# Reading a Charged Helix: A Nanobody Against a Bacterial Asparaginase

What should a binder offer an arginine that has a glutamate beside it and a second arginine one helical turn further on? That arginine gives this site its character. The target is a bacterial asparaginase, an enzyme that converts asparagine to aspartate; the sequence shown may be only one domain. The binder is a nanobody, a single antibody domain that makes contact largely through three loops, CDR1 to CDR3. Every structure here is computed, and every outcome is a score derived from such structures, not a laboratory measurement.

Target sequence: MRNVELITTGGTIEKTYDEALGRLTNAGSIVARMLSRLRLESTRVHVRELMSKDSLDLTDDDRALIVRAVRSAAGLSDAVVILHGTDTLTVTGERILRDVPDIRVPVVLTGAMRPFEMKRSDALQNLTEALLASSFIAPGVYVAGHGRVLPFPGVVKDRKRQTFVRADEVEA

Starting nanobody: QVQLVESGGGLVQPRGSLRLSCAASGFISSIFTMSWYRQAPGKEREMVSTIYFDDNGANYSDSVKGRFTISRDNAKNTVYLHMNSLKPEDTAVYYCNANAEGDNPWGQGTQVTVSS

The two are predicted to dock like this:
Amino acid sequence: MRNVELITTGGTIEKTYDEALGRLTNAGSIVARMLSRLRLESTRVHVRELMSKDSLDLTDDDRALIVRAVRSAAGLSDAVVILHGTDTLTVTGERILRDVPDIRVPVVLTGAMRPFEMKRSDALQNLTEALLASSFIAPGVYVAGHGRVLPFPGVVKDRKRQTFVRADEVEA
Amino acid sequence: QVQLVESGGGLVQPRGSLRLSCAASGFISSIFTMSWYRQAPGKEREMVSTIYFDDNGANYSDSVKGRFTISRDNAKNTVYLHMNSLKPEDTAVYYCNANAEGDNPWGQGTQVTVSS
């Protein structure tokens, strides 16, 4: 039995439609609903709801909290998966790489461009890919999604394509 | 939006020193990190160093640790790469990159050539 710590921080992957406000919010935990859709053989997922923020609203203290949670989880789990808003995901990934240099398990960040409740959402795809990738990649910091697993450092968000790429894939 | 302009590249002898500058303009308050990358002919672009705007902390690739220092002058909105103990293998085009709110701009690049 493989144990994965799933740290949730917010972002579009966790947003749900709030009928009272008529808009998408990070008002609740969608993660349990996403996990209920998955058949996970030989994998136990422990969910840690660390925060619920748009990644553009993350402060330095918030990222420090994420780093501490990763350090703790890496000592107790076989892998760490982080649900994170995509706009500043690479900032957090680089900071984990800097501040946890002796990481002994895979740490995989993922997020979504479209919330889970929308048709053709990438949320469930990216969560699934991150969980699967964490079973076979070497210790390190990665982003997973849209059919790719990319190691830090040198990952950037291509805002035109709305996906993550290696830095050398973006024209200077 | 954020615009980046590199300067300070040039020809330098082995074991010499050089300082690169990356001047940022536009929506500077939106920047989370700035990084230096480099690309030698026939090689992939690689990260050299990143500075975090929140605490001015820095990260370095193993190939440059102890020789290069990244720093920031908040008053001038400029990030510097101080390169010491330069080697022929440091020869590359050096690019500045920012991770900013809604924007990931690159500079035009500046050539650094370390004579053999």

Numbering runs sequentially along each chain. The arginine is target Arg95, between Glu94 and the nearby Arg98. Val91, on the same helix, offers a greasy patch, while Leu56, Asp57 and Asp60 line a neighboring helix. In the starting model, binder Tyr52 and Asp54 (CDR2) both meet Arg95, Asp55 pairs with Arg98, and Phe32 (CDR1) covers Thr88 and Val91. Each design below is compared with the incumbent, the highest-ranked design so far.

## 1. Phe32→Thr with Asp103→Arg

What happens when CDR1 swaps an aromatic ring for a small polar group while CDR3 reverses a charge? Phe32 rests on target Thr88 and Val91; Asp103 only grazes target Arg159.

Result: predicted affinity falls, and the starting design remains the incumbent. The model does not place either new side chain reliably, so their contacts cannot be read. Losing the greasy ring and putting a positive charge near Arg159 are both plausible causes, but the pair cannot be separated.

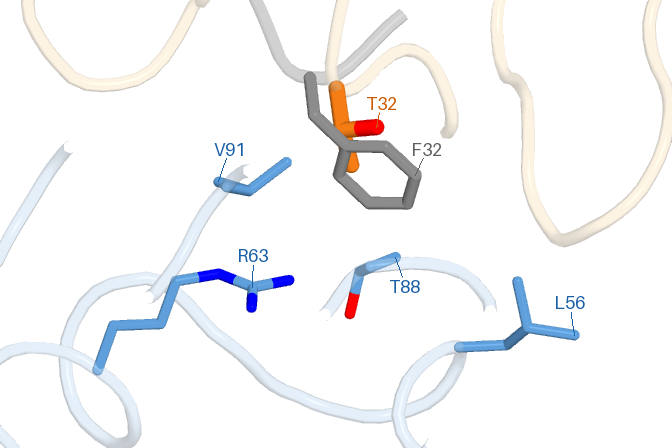
Close-up of Phe32→Thr, with target residues Leu56, Arg63, Thr88 and Val91 drawn; the old side chain is gray, the new one orange and the target blue. These views use one predicted model apiece and draw its polar contacts as dashes; the discussion ignores those that don't recur across predictions.

## 2. Tyr52→Phe with Glu101→Arg

How much does a hydroxyl matter in CDR2, and which charge suits CDR3 beside Leu56? Tyr52 lies against target Glu94, Arg95 and Arg98 and hydrogen-bonds to the backbone of Glu94. Glu101 touches Leu56.

Result: a large rise in predicted affinity, so both changes carry forward into a new incumbent. Phe52 keeps the three side-chain neighbors without the hydrogen bond. Arg101 still touches Leu56 and now also hydrogen-bonds to its backbone. That added bond may help, though this design alone cannot divide the credit.

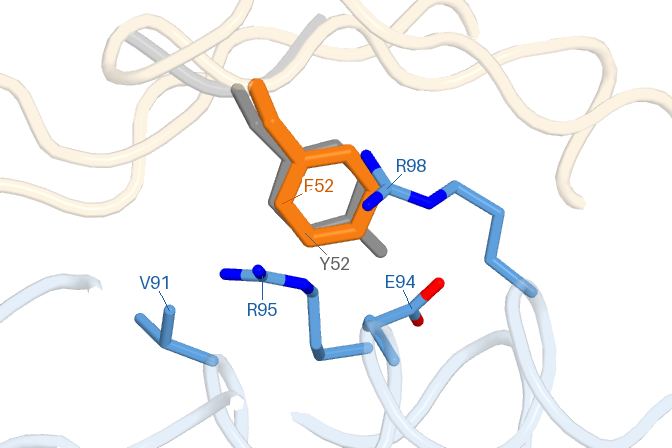
Close-up of Tyr52→Phe, with target residues Val91, Glu94, Arg95 and Arg98 drawn.

## 3. Asp54→Arg

What if the CDR2 acid becomes a base? Asp54 forms a salt bridge with target Arg95, yet also sits close to the like-charged Asp60.

Result: predicted affinity drops sharply; the incumbent stays. The nanobody settles in a different pose, where Arg54 pairs with target Glu5 and crowds the like-charged Arg48. A likely reason is that a positive side chain cannot replace the acid's pairing with Arg95.

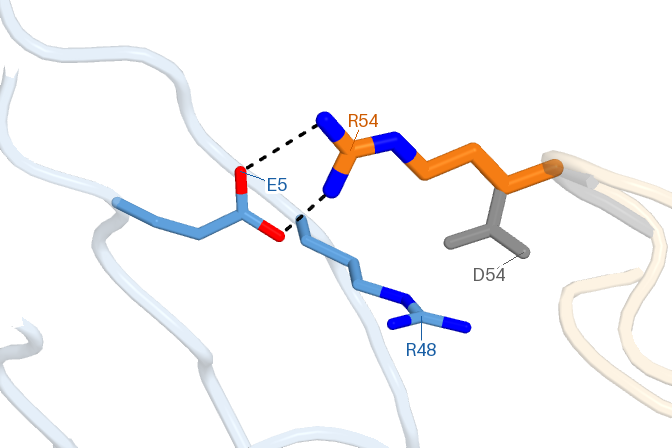
Close-up of Asp54→Arg, with the old binder laid onto the new pose and target residues Glu5 and Arg48 drawn.

## 4. Phe52→Leu with Arg101→Lys

Do a greasy side chain without a ring, and a different positive one, serve equally well? Phe52 covers target Glu94, Arg95 and Arg98; Arg101 touches Leu56 and hydrogen-bonds to its backbone.

Result: the incumbent holds its place, as predicted affinity falls by a large margin. Leu52 no longer reaches Arg98, and Lys101 keeps Leu56 but not the backbone bond. Binder Asn59 gains hydrogen bonds to Glu94, while Tyr37 and Glu44 lose contacts elsewhere. Either change could be responsible; a flat ring does suit arginine side chains better than leucine does.

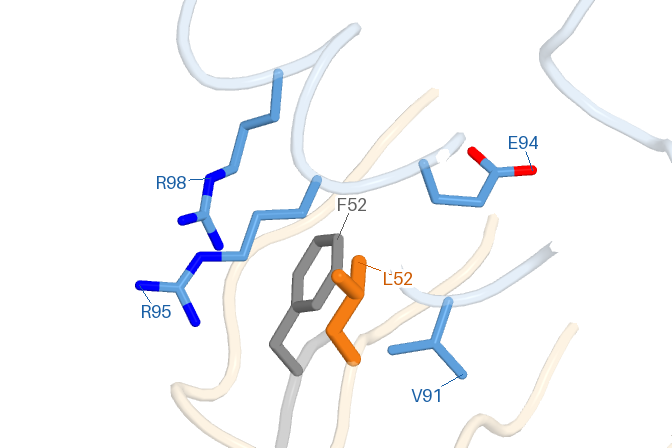
Close-up of Phe52→Leu, with target residues Val91, Glu94, Arg95 and Arg98 drawn.

## 5. Ile28→Thr

Can a residue matter if it has no steady contact with the target? Ile28, in CDR1, is such a residue.

Result: predicted affinity rises, and Thr28 joins the incumbent. It has no steady target contact either, so the interface does not explain the gain. A polar residue may simply suit this position in the nanobody better than a greasy one.

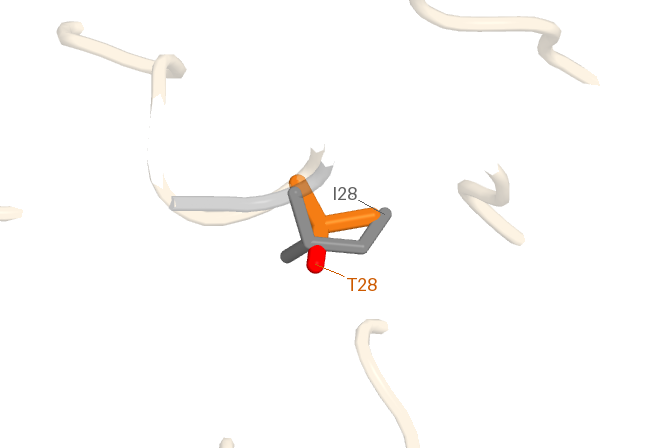
Close-up of Ile28→Thr, with no target residue close enough to be drawn.

## 6. Phe52→Tyr

What does the hydroxyl do when it returns by itself? Phe52 rests on target Glu94, Arg95 and Arg98, with Arg101 now in place.

Result: predicted affinity falls steeply, leaving the incumbent unchanged. Tyr52 keeps all three neighbors and even hydrogen-bonds to the backbone of Glu94 and Arg95. The contacts therefore do not explain the loss; one possibility is that burying a polar hydroxyl costs more than its bonds return.

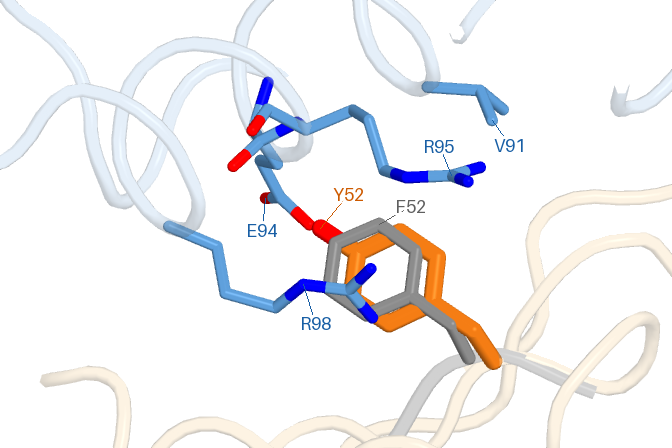
Close-up of Phe52→Tyr, with target residues Val91, Glu94, Arg95 and Arg98 drawn.

## 7. Phe32→Leu with Phe52→Tyr

Suppose the same tyrosine arrives alongside a leucine in CDR1: what then? Phe32 covers target Thr88 and Val91, and Phe52 covers Glu94, Arg95 and Arg98.

Result: the incumbent survives again, with predicted affinity down, though less than for the tyrosine alone. Leu32 touches the same two residues as Phe32, and Tyr52 again bonds to the backbone of Glu94 and Arg95. Leucine may be tolerated at 32, but it is never tested by itself.

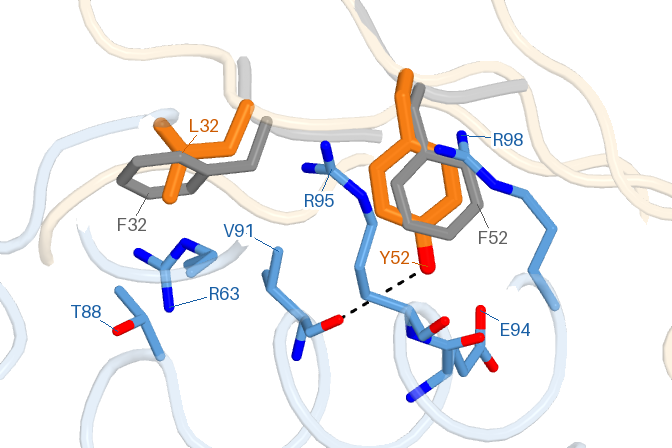
Close-up of Phe52→Tyr and Phe32→Leu, with target residues Arg63, Thr88, Val91, Glu94, Arg95 and Arg98 drawn.

## 8. Asp103→Tyr

Does a light contact at the edge of CDR3 depend on charge? Asp103 only brushes target Arg159.

Result: predicted affinity falls, and Asp103 stays. Tyr103 brushes the same arginine just as lightly. The likely difference is electrostatic: tyrosine lacks the negative charge that favors a nearby arginine.

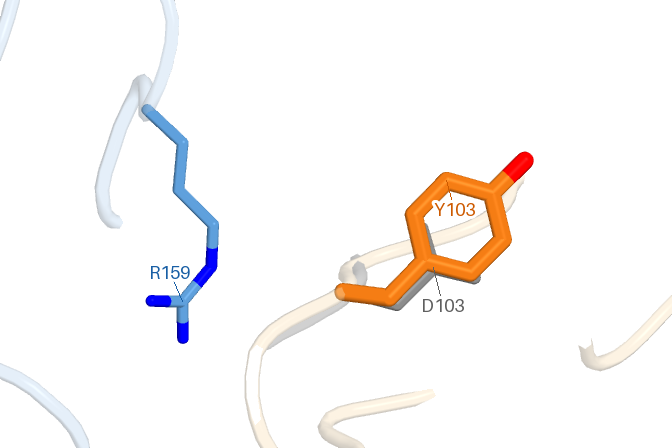
Close-up of Asp103→Tyr, with target residue Arg159 drawn.

## 9. Phe32→His with Arg101→Tyr

What if CDR1 takes a more polar ring while CDR3 trades its charge for an aromatic one? Phe32 lies on target Thr88 and Val91; Arg101 touches Leu56 and bonds to its backbone.

Result: a steep fall in predicted affinity keeps the incumbent where it is. His32 retains both neighbors, but Tyr101 keeps only the touch on Leu56. Binder Asn104 also exchanges its hydrogen bond to Arg159 for one to the backbone of Lys157. The missing bond at 101 is a reasonable suspect, not a proven one.

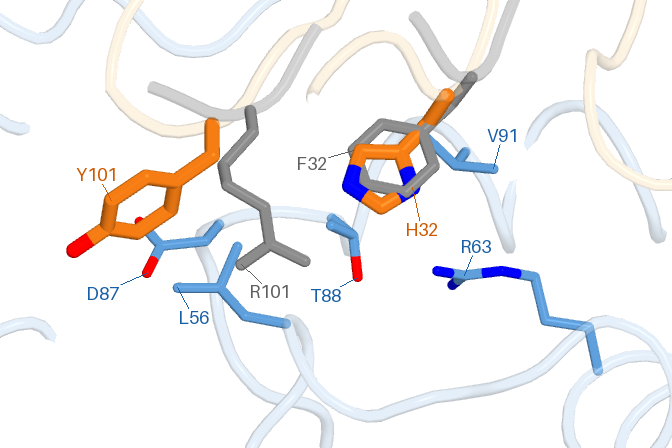
Close-up of Phe32→His and Arg101→Tyr, with target residues Leu56, Arg63, Asp87, Thr88 and Val91 drawn.

## 10. Arg101→Val

Is contact with Leu56 enough for position 101? Arg101 has that contact plus the hydrogen bond to the Leu56 backbone, and here it changes alone.

Result: apparently not, for predicted affinity falls heavily and Arg101 remains. Val101 still touches Leu56, greasy against greasy, but cannot make a side-chain hydrogen bond. This isolates the preference for arginine over valine and suggests that its polar reach matters.

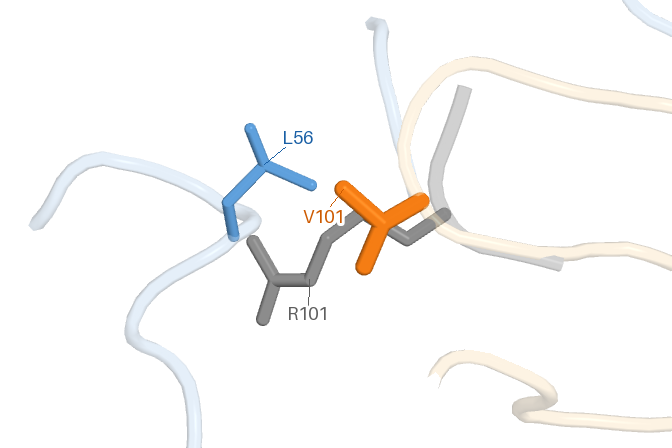
Close-up of Arg101→Val, with target residue Leu56 drawn.

## 11. Asn99→Leu with Gly102→Asp

What follows when CDR3 becomes greasier at one position and more acidic at another? Asn99 hydrogen-bonds to target Thr90 and rests on Val91; Gly102 grazes Arg159.

Result: predicted affinity rises, and both changes enter the incumbent. Leu99 lightly touches Asp87, Thr90, Val91 and Arg159, while Asp102 has no steady target contact. Elsewhere, Asn59 now bonds to Glu94 and Arg101 pairs with Asp57, although Asn104 loses its bond to Arg159. A greasy residue near Val91 makes sense, but the two changes share any credit.

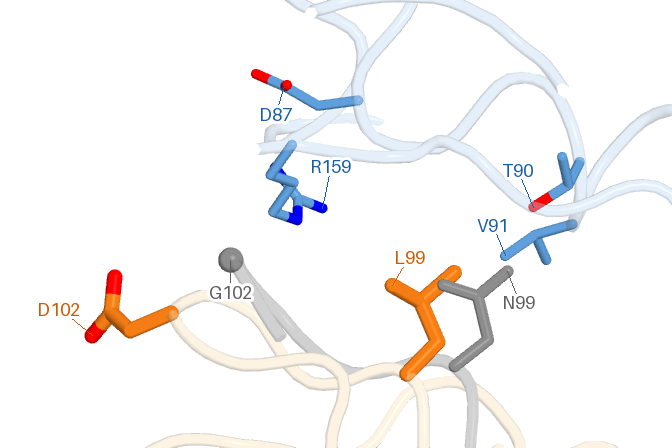
Close-up of Asn99→Leu and Gly102→Asp, with target residues Asp87, Thr90, Val91 and Arg159 drawn.

## 12. Asp54→Ser with Leu99→His

Can polar, hydrogen-bonding side chains take over at both positions? Asp54 pairs with target Arg95 beside Asp60; Leu99 lightly touches Asp87, Thr90, Val91 and Arg159.

Result: predicted affinity falls far, so neither change is kept. Ser54 bonds to Asp60, and His99 bonds to Thr90 and the Asp87 backbone while resting on Val91. Yet the pose shifts: Phe32 loses Leu56, and Thr33 and Phe52 lose Val91. New hydrogen bonds evidently do not offset whatever is lost, and the culprit stays unresolved.

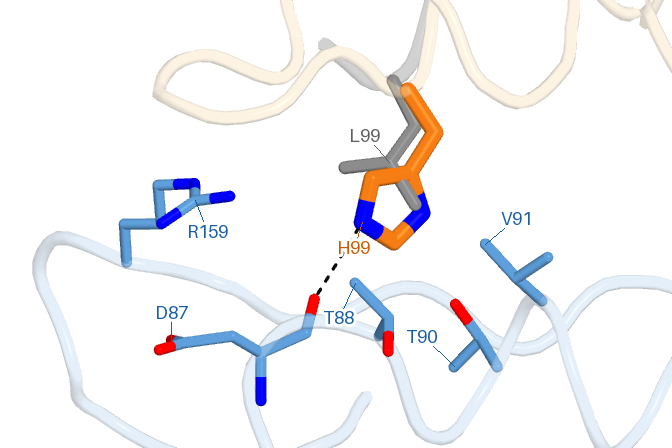
Close-up of Leu99→His, with target residues Asp87, Thr88, Thr90, Val91 and Arg159 drawn.

## 13. Asp54→Glu

Does the length of the CDR2 acid matter? Asp54 pairs with target Arg95 and sits near the like-charged Asp60.

Result: predicted affinity is essentially unchanged, and the incumbent keeps Asp54. Glu54 retains the Arg95 pairing and adds one with Arg63, but it remains close to Asp60. Both acids carry the same charge, which probably matters more here than their length.

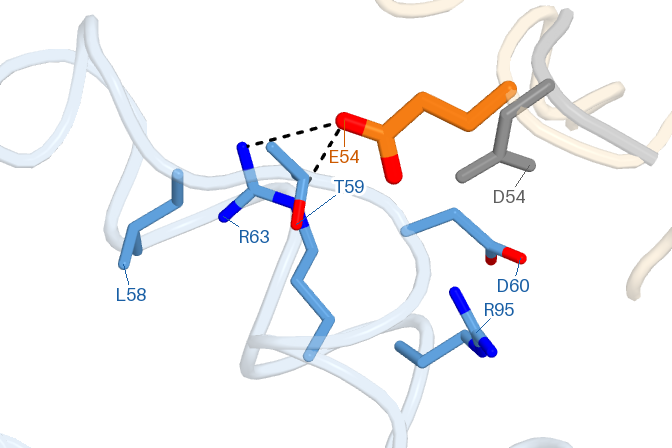
Close-up of Asp54→Glu, with target residues Leu58, Thr59, Asp60, Arg63 and Arg95 drawn.

## 14. Leu99→Ile

Does the shape of a greasy side chain count in CDR3? Leu99 only lightly touches target Asp87, Thr90, Val91 and Arg159.

Result: predicted affinity rises, and Ile99 becomes part of the incumbent. It now rests firmly on Val91. With nothing else changed, the gain belongs to this substitution, probably through that closer greasy contact.

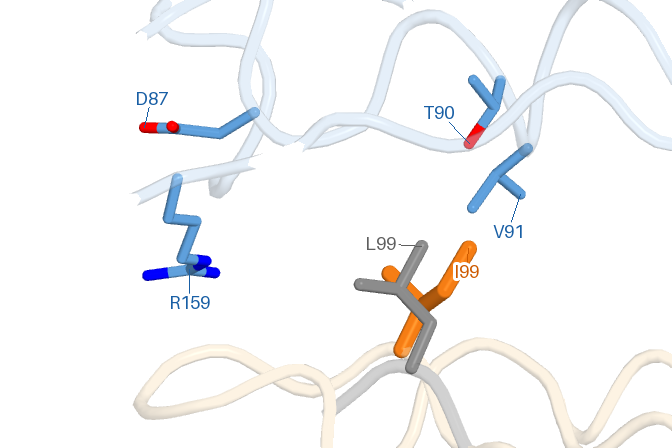
Close-up of Leu99→Ile, with target residues Asp87, Thr90, Val91 and Arg159 drawn.

## 15. Phe52→Leu with Asp102→Gly

How does leucine at 52 fare in this newer setting, with glycine back at 102? Phe52 now covers target Val91, Glu94, Arg95 and Arg98; Asp102 grazes Arg159.

Result: the incumbent stands, since predicted affinity falls by a wide margin. Leu52 keeps Glu94 and Arg95 but loses Val91 and Arg98. Gly102 still grazes Arg159, and Asn59 and Asn104 gain bonds to the backbone of Glu94 and Lys157. The smaller contact at 52 is the likelier cause, though the changes are not separated.

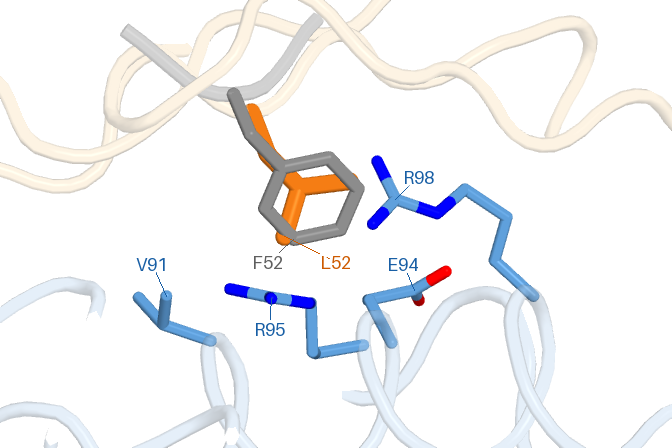
Close-up of Phe52→Leu, with target residues Val91, Glu94, Arg95 and Arg98 drawn.

## 16. Asn59→Ser with Arg101→Gly

What if two polar contacts are trimmed together? Asn59, in CDR2, bonds to target Glu94 and rests on Arg98. Arg101 touches Leu56, bonds to its backbone and pairs with Asp57.

Result: predicted affinity falls, and both original residues stay. Ser59 keeps Arg98 but not the Glu94 bond; Gly101 merely grazes Leu56 and Arg159. The backbone of Asp102 gains a bond to Arg159. Glycine has no side chain to replace arginine's contacts, a probable contributor, but serine's share is unknown.

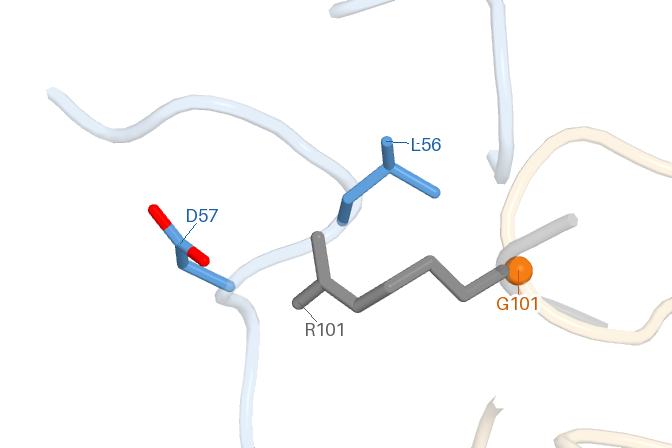
Close-up of Arg101→Gly, with target residues Leu56 and Asp57 drawn.

## What this target wants from a binder

The highest-ranked design is the incumbent left by design 14, carrying Thr28, Phe52, Ile99, Arg101 and Asp102. Its predicted affinity is far above that of the starting nanobody.

Final nanobody: QVQLVESGGGLVQPRGSLRLSCAASGFTSSIFTMSWYRQAPGKEREMVSTIFFDDNGANYSDSVKGRFTISRDNAKNTVYLHMNSLKPEDTAVYYCNAIARDDNPWGQGTQVTVSS

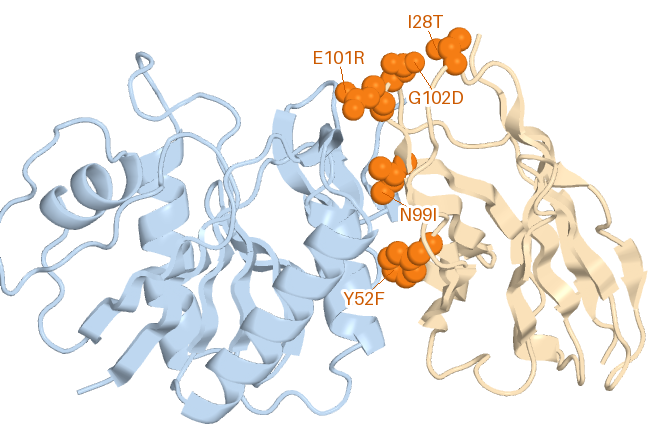
The whole final complex, with the target pale blue, the binder pale orange and the side chains that differ from the start shown as orange spheres.

The predictions favor a flat, greasy ring at 52, over Val91, Glu94, Arg95 and Arg98. Tyrosine fares worse there by itself, and leucine does so in both pairs that include it. At 101 they favor arginine, which reaches the Leu56 backbone and Asp57; valine fails alone, while lysine, tyrosine and glycine fail only in company. At 99, a greasy side chain against Val91 looks best, with isoleucine ahead of leucine.

Position 54 calls for an acid. Aspartate and glutamate rank alike and arginine does badly, though the final model no longer shows Asp54 paired with Arg95. An acid also seems preferable at 103, near Arg159. Phe32 is best kept, with less certainty, because its replacements are always tested in pairs. The value of Asp102 and Asn59 is likewise unproven, and Thr28 helps for reasons the contacts do not show.

What should a designer avoid? Positive charge at 54, an added hydroxyl at 52, and the assumption that more hydrogen bonds mean a better predicted binder.